The target is a bacterial protein containing a MerR-type helix-turn-helix domain, and the sequence used here may cover only part of it. Its binding site is a largely helical surface with adjoining loops, rich in methionine and other nonpolar residues.

Target sequence: MISVVAKSYGIHPQTLRLYEREGLLKPSRTEGNTRLYSEEDLKQLELVLNLTRDLGVNLAGVEIILNMRRKMEQMQAEVEDFVRHVREELRKTNEEGWEEKLEQALVKLPPTQIVKAPAEKGP

The starting binder has 90 residues in three helices: SPGEDAANYRAVMAALERLERRQDRILDDAIRRVDEIGGESGRDARRVLEAERAPAEAYNAGVMSFKRAAETLPDLVRRMKAIVDMLEAQ

Predicted structure:
């Protein structure tokens, strides 16, 4: 529900409508035409709010950052697929020590994260 | 054969470098776009994007681990070449 989400994040429902119009949020709709905010929608809303309210980025900059993040996630999925295939091929080998050495080399990388707070905020 | 092993090694390393450079290109492209916004908001957006380089370095360290494994485990290079060929054909 748009009003419940807006209250939970301390924003006006018109702000959520603005983000939807700008393509920054894409909530689904029920058969009764009510917006449904998924867990992914809420994570994206939190990011948009952090970029705008806490970091002063305008909506044009937010779009660029979100697009960059999406491209990074796509690339990381490609690397994860590569790692999976390498592990499958190594199960076919007889060489000892391969799996231990490669397990360290193939450790899954952490997801890309956005800085949440200004760096110079001090007491 | 030494010639095939060397060619396979170069192909694998080129593919891994392409993945590594793709991340840098994505960040640099976004930085260029926020620089076009200008003003304080553009500088704030640039600061956010520059902070993404530290996570990108962690990611690149994983790619570098593949490079080190390939240098020490010659049979892995042949298998990695087959995988690179399969993924790039998609």
């Amino acid at each position: 529900m748009i009003s419940v989400v807006a209250k939970s994040y301390g924003i006006h429902p018109q702000t959520l409508r603005l983000y939807e119009r700008e393509g920054l949020l894409k909530p689904s709709r029920t058969e009764g035409n009510t917006r449904l905010y998924s867990e992914e929608d809420l994570k994206q809303l939190e990011l948009v709010l952090n970029l705008t309210r806490d970091l002063g980025v305008n909506l044009a900059g937010v779009e660029i950052i979100l697009n960059m993040r999406r491209k990074m996630e796509q690339m990381q999925a490609e690397v994860e697929d590569f790692v999976r295939h390498v592990r499958e091929e190594l199960r076919k080998t007889n060489e000892e020590g391969w799996e231990e050495k490669l397990e360290q080399a193939l450790v899954k990388l952490p997801p890309t994260q956005i800085v949440k707070a200004p760096a110079e905020k001090g007491p | 054969s030494p010639g095939e092993d060397a060619a396979n090694y170069r192909a694998v390393m080129a593919a891994l470098e392409r993945l590594e450079r793709r991340q840098d290109r994505i960040l640099d492209d976004a930085i260029r776009r926020v620089d076009e916004i200008g003003g304080e908001s553009g500088r704030d957006a640039r600061r956010v994007l520059e902070a993404e380089r530290a996570p990108a370095e962690a990611y690149n360290a994983g790619v570098m681990s593949f490079k080190r494994a390939a240098e020490t485990l010659p049979d892995l290079v042949r298998r990695m070449k087959a995988i690179v060929d399969m993924l790039e054909a998609q």

All structures and binding outcomes here come from computational prediction, not from measurement. Each design edits the current lead, the best binder so far, beginning with this one.

What does Q23I/A30W do in the binder's first helix? The pair is predicted to be severely damaging. Binder Gln23 originally lies against target Met72 and Met75, and Ala30 against target Met68; afterwards, the binder cannot be placed reliably. Tryptophan may be too bulky here, but neither edit is tested alone.

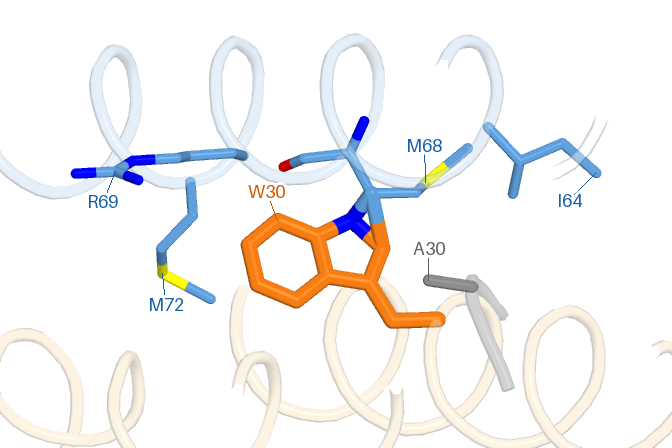
A30W beside target Ile64, Met68 and Met72, with the old side chain gray, the new one orange and target residues blue. Here and below, any dashes link polar atoms that lie close in one sampled model; the text counts only contacts that most of the models share.

How does R79N fare in the third helix? It is predicted to be neutral, so the current lead stays. Binder Arg79 touches target Thr93, whereas the shorter asparagine hydrogen-bonds to target Glu89, plausibly an even trade.

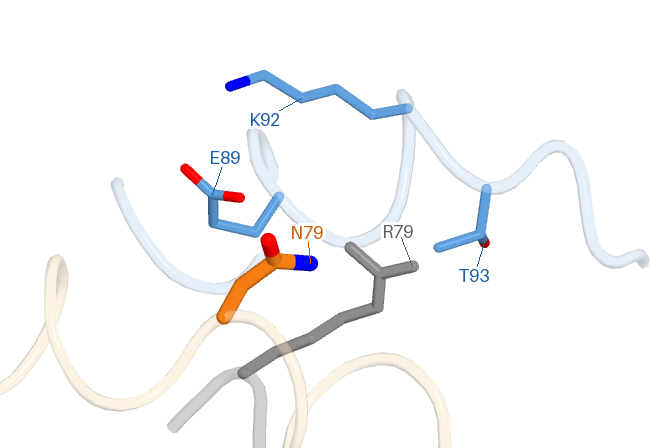
R79N with target Glu89, Lys92 and Thr93.

What about D29T/A69Q, spanning the first two helices? This design is predicted to bind more weakly. Binder position 29 has no lasting target contact either way, and position 69 only grazes the region around target Ala105. Binder Phe66 exchanges target Val86 for Ala105, but these shifts do not clearly explain the decline.

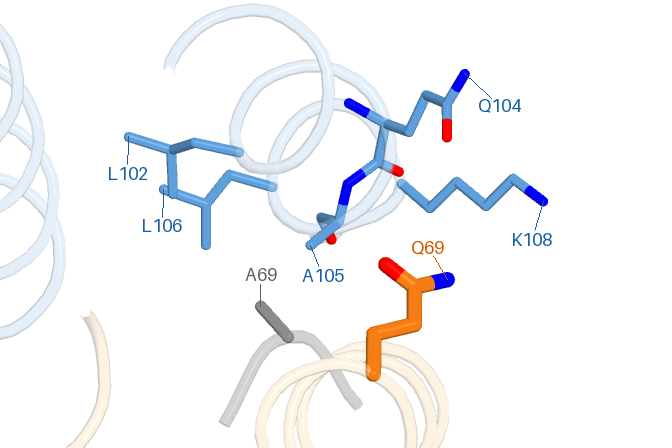
A69Q near target Leu102, Gln104 and Ala105.

Does removing a charge with D44N matter in the second helix? The edit is predicted to be beneficial, and this design becomes the current lead. Binder Asp44 only skims the target, while Asn44 settles against target Leu55 and Gly56 and hydrogen-bonds to their backbone. An amide can donate hydrogen bonds to carbonyls, which a charged carboxylate cannot, and that probably explains the gain.

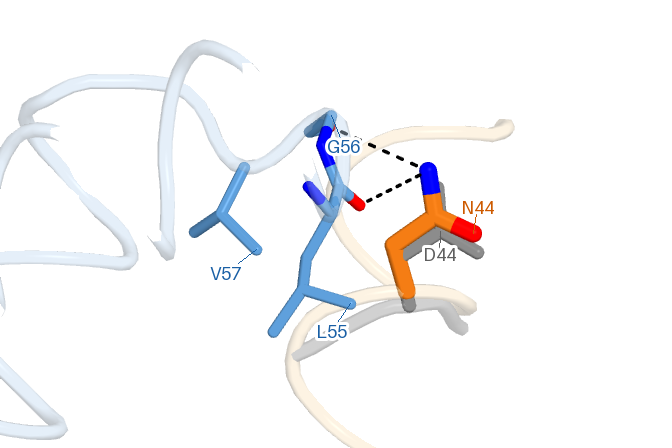
D44N with target Leu55, Gly56 and Val57.

And if N44L makes the same position nonpolar? Predicted binding is much weaker, so asparagine stays. Binder Leu44 still touches target Gly56 but loses the backbone hydrogen bonds, suggesting that this spot needs polar chemistry more than simple filling.

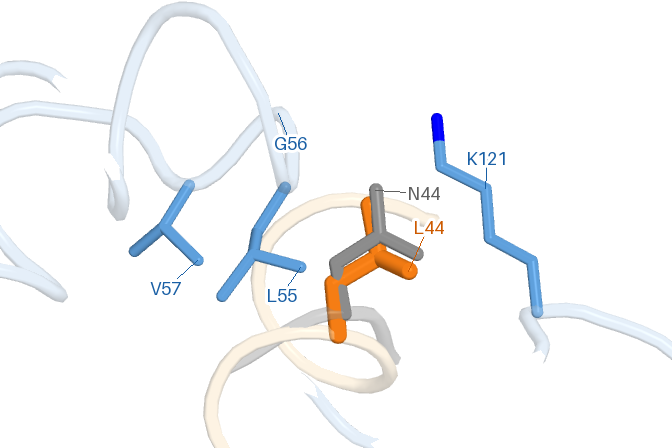
N44L with target Leu55, Gly56 and Val57.

Where does L27F/N60L, in the first and second helices, rank? It is superior by the score, and both edits carry forward. Binder Leu27 only brushes target Met72, whereas Phe27 rests against both Met68 and Met72; binder Leu60 adds a faint contact with target Val79. Flexible methionines accommodate aromatic rings well, a plausible source of the gain, though the credit belongs to the pair.

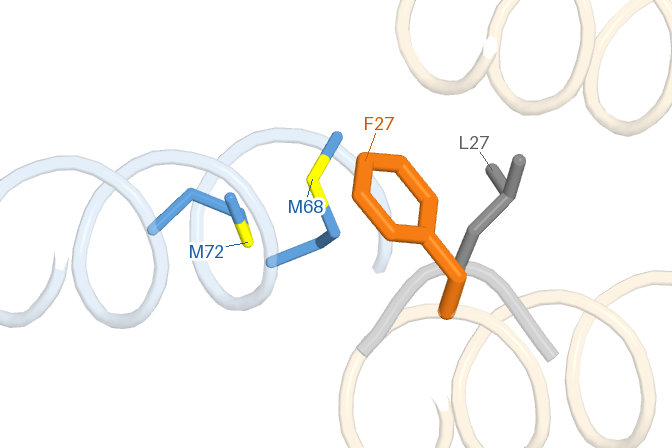
L27F with target Met68 and Met72.

What follows from A51D/M86L, in the second and third helices? The pair is predicted to be tolerated, without displacing the current lead. Binder position 51 has no persistent target partner before or after. Position 86 loosens its contact with target His85, while binder Leu87 picks up target Asp81, perhaps compensating.

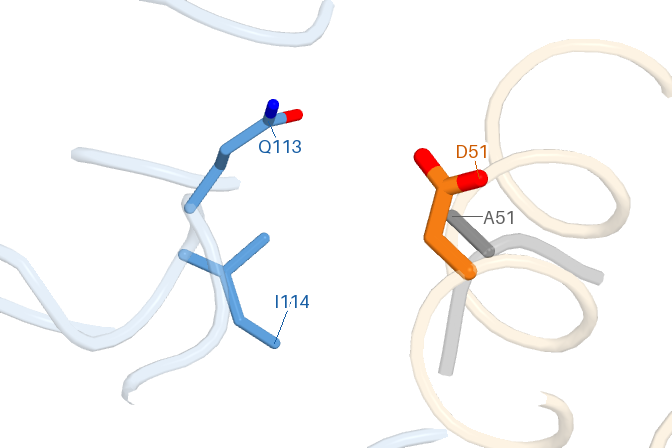
A51D near target Gln113 and Ile114.

Suppose Y59R swaps a ring for a positive charge in the second helix: what happens? Predicted binding hardly changes, and tyrosine stays. Binder Tyr59 meets target Val79 and Leu109, while arginine meets Leu109 and Pro110. Its long hydrocarbon stem may substitute for part of the ring.

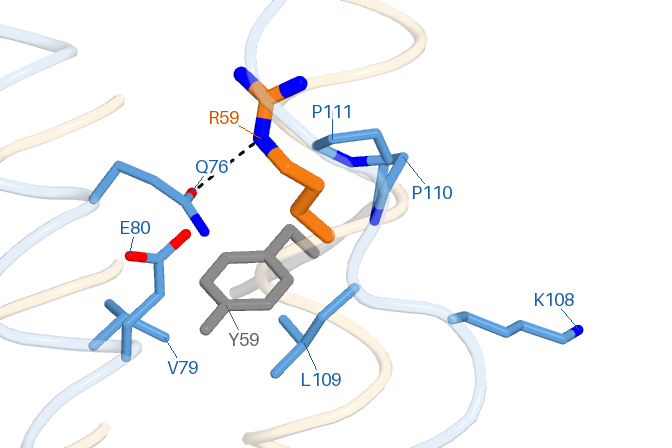
Y59R among target Val79, Glu80, Leu109 and Pro110.

How does P55E/Y59F compare, on that same helix? It is level with the current lead by the score and is not kept. Binder position 55 remains marginal to the interface, and Phe59 retains target Val79 while exchanging Leu109 for Gln76. The tyrosine hydroxyl seems dispensable in this setting.

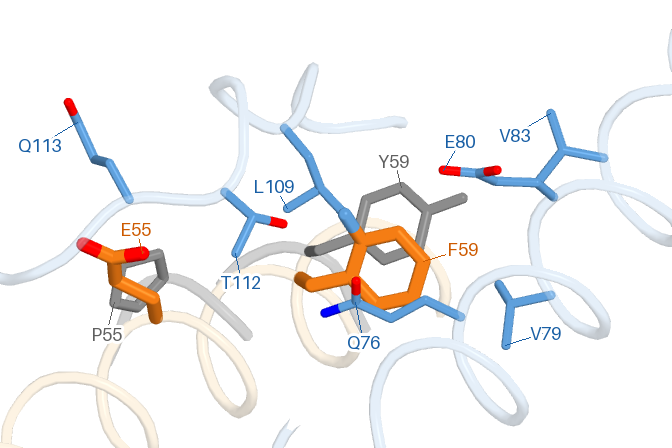
P55E/Y59F with target Gln76, Val79, Leu109, Thr112 and Gln113.

What does a larger side chain bring with A45F, also in the second helix? The edit is predicted to be strongly deleterious. Binder Ala45 sits against target Val57; phenylalanine instead reaches target Leu55, Asn58, Gly61, Val62 and Ile65. Meanwhile, binder Ser41 and Asn44 lose their hydrogen bonds to the backbone of target Asn58 and Leu55, respectively. The ring probably wedges this close-fitting region apart, at a cost its new contacts cannot repay.

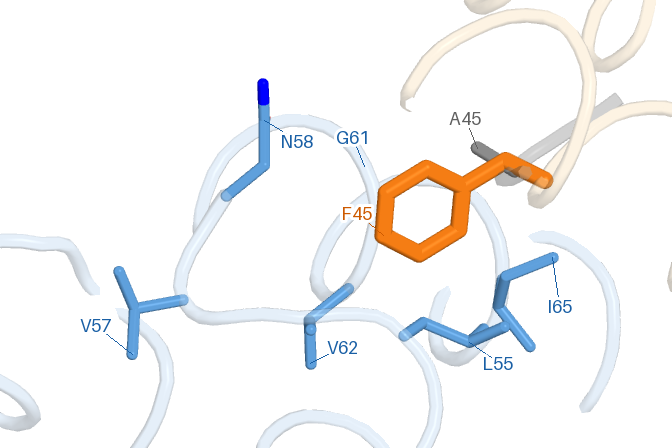
A45F among target Leu55, Val57, Asn58, Gly61, Val62 and Ile65.

Does moving a side-chain branch with I37L affect the first helix's fit? The edit is predicted to be neutral and is left behind. Binder Leu37 keeps isoleucine's contact with target Ala60 and adds Ile64, so either shape appears adequate.

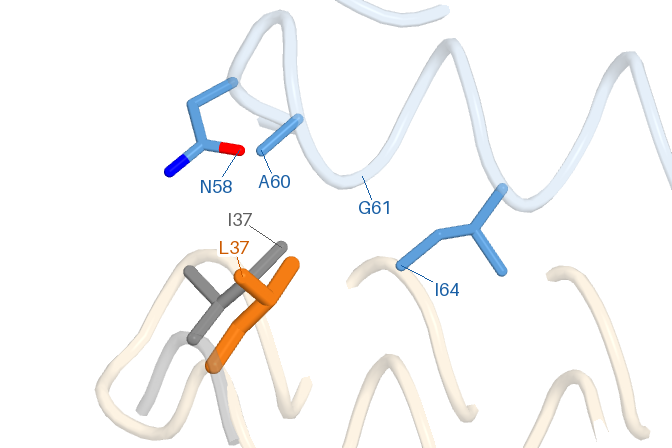
I37L with target Ala60 and Ile64.

What should we expect from K67V in the second helix? This design is predicted to bind more tightly and becomes the current lead. Binder Lys67 has no stable target contact, but valine lies against target Phe82, which binder Val12 and Leu16 now also engage. Replacing a flexible, charged side chain with a compact nonpolar one likely helps a hydrophobic cluster close around that ring.

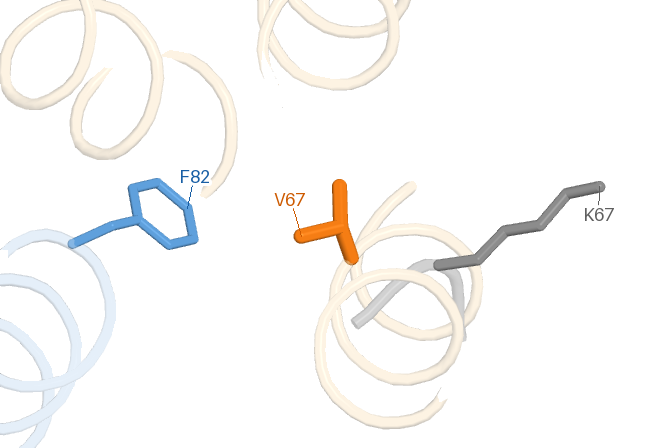
K67V with target Phe82.

How does S41Y play out, early in the second helix? It is predicted to be tolerated, with no advantage, so serine stays. Binder Tyr41 still touches target Asn58 but gives up serine's hydrogen bonds to it. Either those bonds are not essential or the ring's broader surface makes up for them.

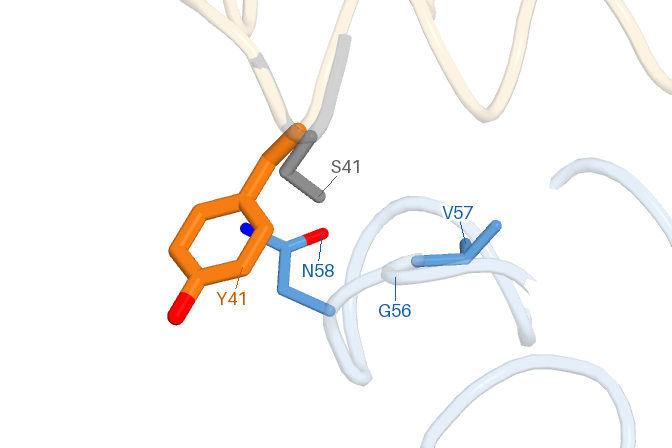
S41Y with target Gly56, Val57 and Asn58.

What comes of shortening a binder loop residue with L73A? Predicted binding is about the same, and the current lead holds. Alanine, like leucine, contacts target Trp98, and binder Leu76 now joins it there, possibly covering for the lost bulk.

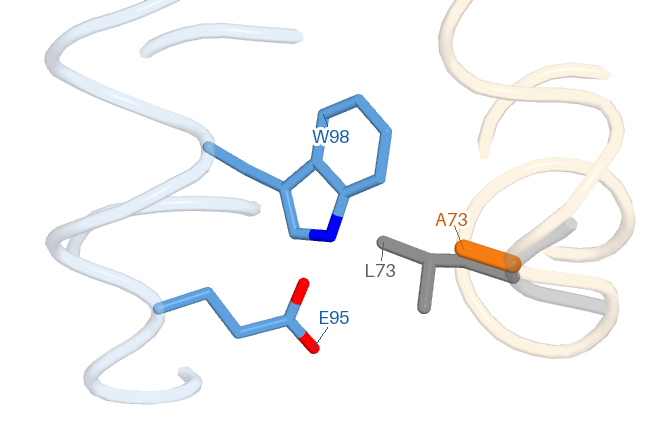
L73A with target Glu95 and Trp98.

Where does V12D, in the first helix, leave the binder? It is inferior by the score. Binder Val12 leans on target Phe82, whereas aspartate finds no lasting partner, and binder Val84 loses that ring too. Burying a charge means stripping away its water, which probably makes aspartate a poor member of this cluster.

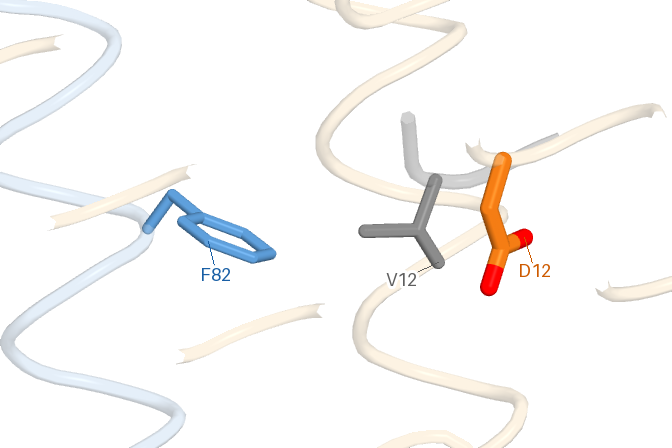
V12D with target Phe82.

What do two leucines, R33L/A58L, contribute in the first and second helices? Together they are predicted to be neutral, and neither is kept. Binder position 33 touches target Ile64 with either side chain, suggesting that hydrocarbon suffices there. Binder position 58 trades contact with target Val107 for a glancing approach to Leu109.

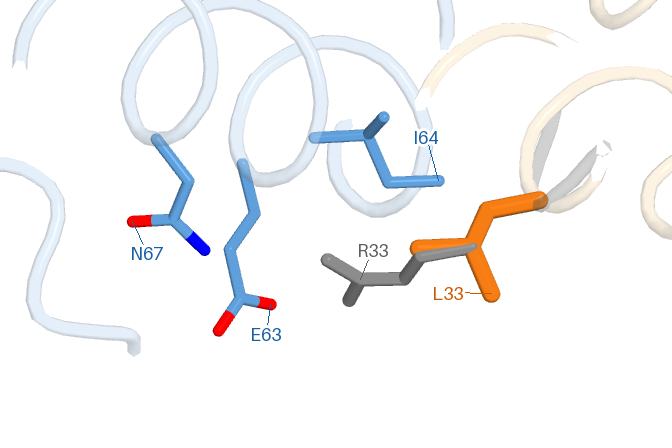
R33L with target Glu63, Ile64 and Asn67.

What happens when E52Y replaces an acid in the second helix? The edit is predicted to be tolerated, leaving the current lead in place. Binder Glu52 touches target Met68 and forms a salt bridge with target Arg69. Tyrosine lies against both and hydrogen-bonds to the backbone of target Thr112, apparently balancing the lost charge pair.

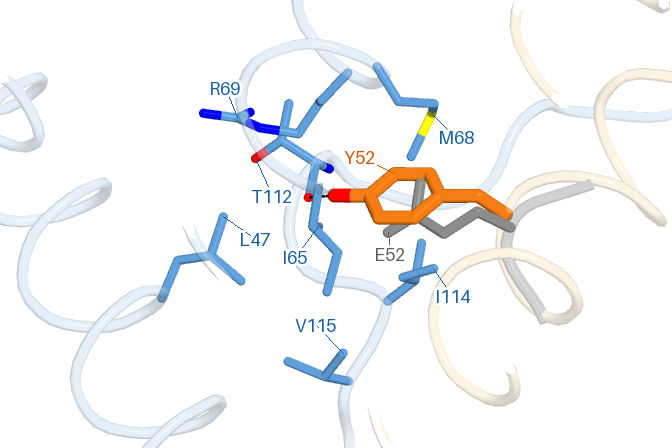
E52Y with target Met68, Arg69 and Thr112.

The best design overall carries L27F/D44N/N60L/K67V. It is far superior to the start by the score, and its interface is predicted with confidence.

Final sequence: SPGEDAANYRAVMAALERLERRQDRIFDDAIRRVDEIGGESGRNARRVLEAERAPAEAYLAGVMSFVRAAETLPDLVRRMKAIVDMLEAQ

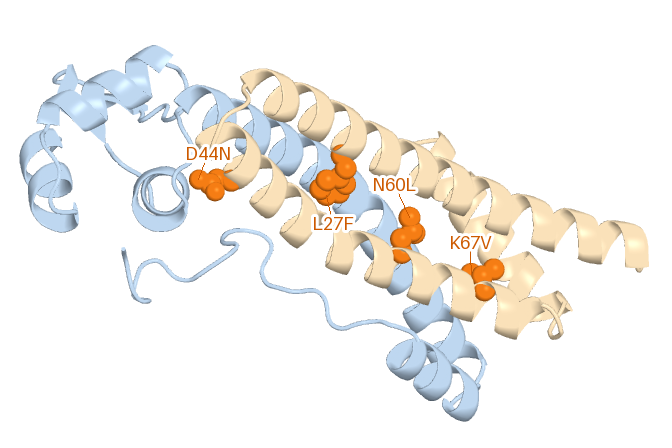
The whole final complex, with the target pale blue, the binder pale orange and the side chains that differ from the start as orange spheres.

What, then, does this target want? The predictions favor nonpolar coverage of two patches. Target Phe82 is surrounded by binder Val12, Leu16, Val63, Val67, Met80, Ile83, Val84 and Leu87, and valine outranks the charged alternative at both 12 and 67. Target Met68, Met72 and Met75 meet the binder's first helix, including Gln23, Ile26, Phe27 and Ala30, with Phe27 favored in combination with Leu60. Beside these patches, the predictions favor asparagine at binder position 44, bonding to the backbone of target Leu55 and Gly56, with a small residue at binder position 45.

Binder positions 33, 37, 41, 52, 59, 73 and 79 also touch the target but accept the alternatives tried. The predictions argue against a charge beside target Phe82, leucine or aspartate at binder position 44, a bulky ring at 45, and the pairs Q23I/A30W and D29T/A69Q.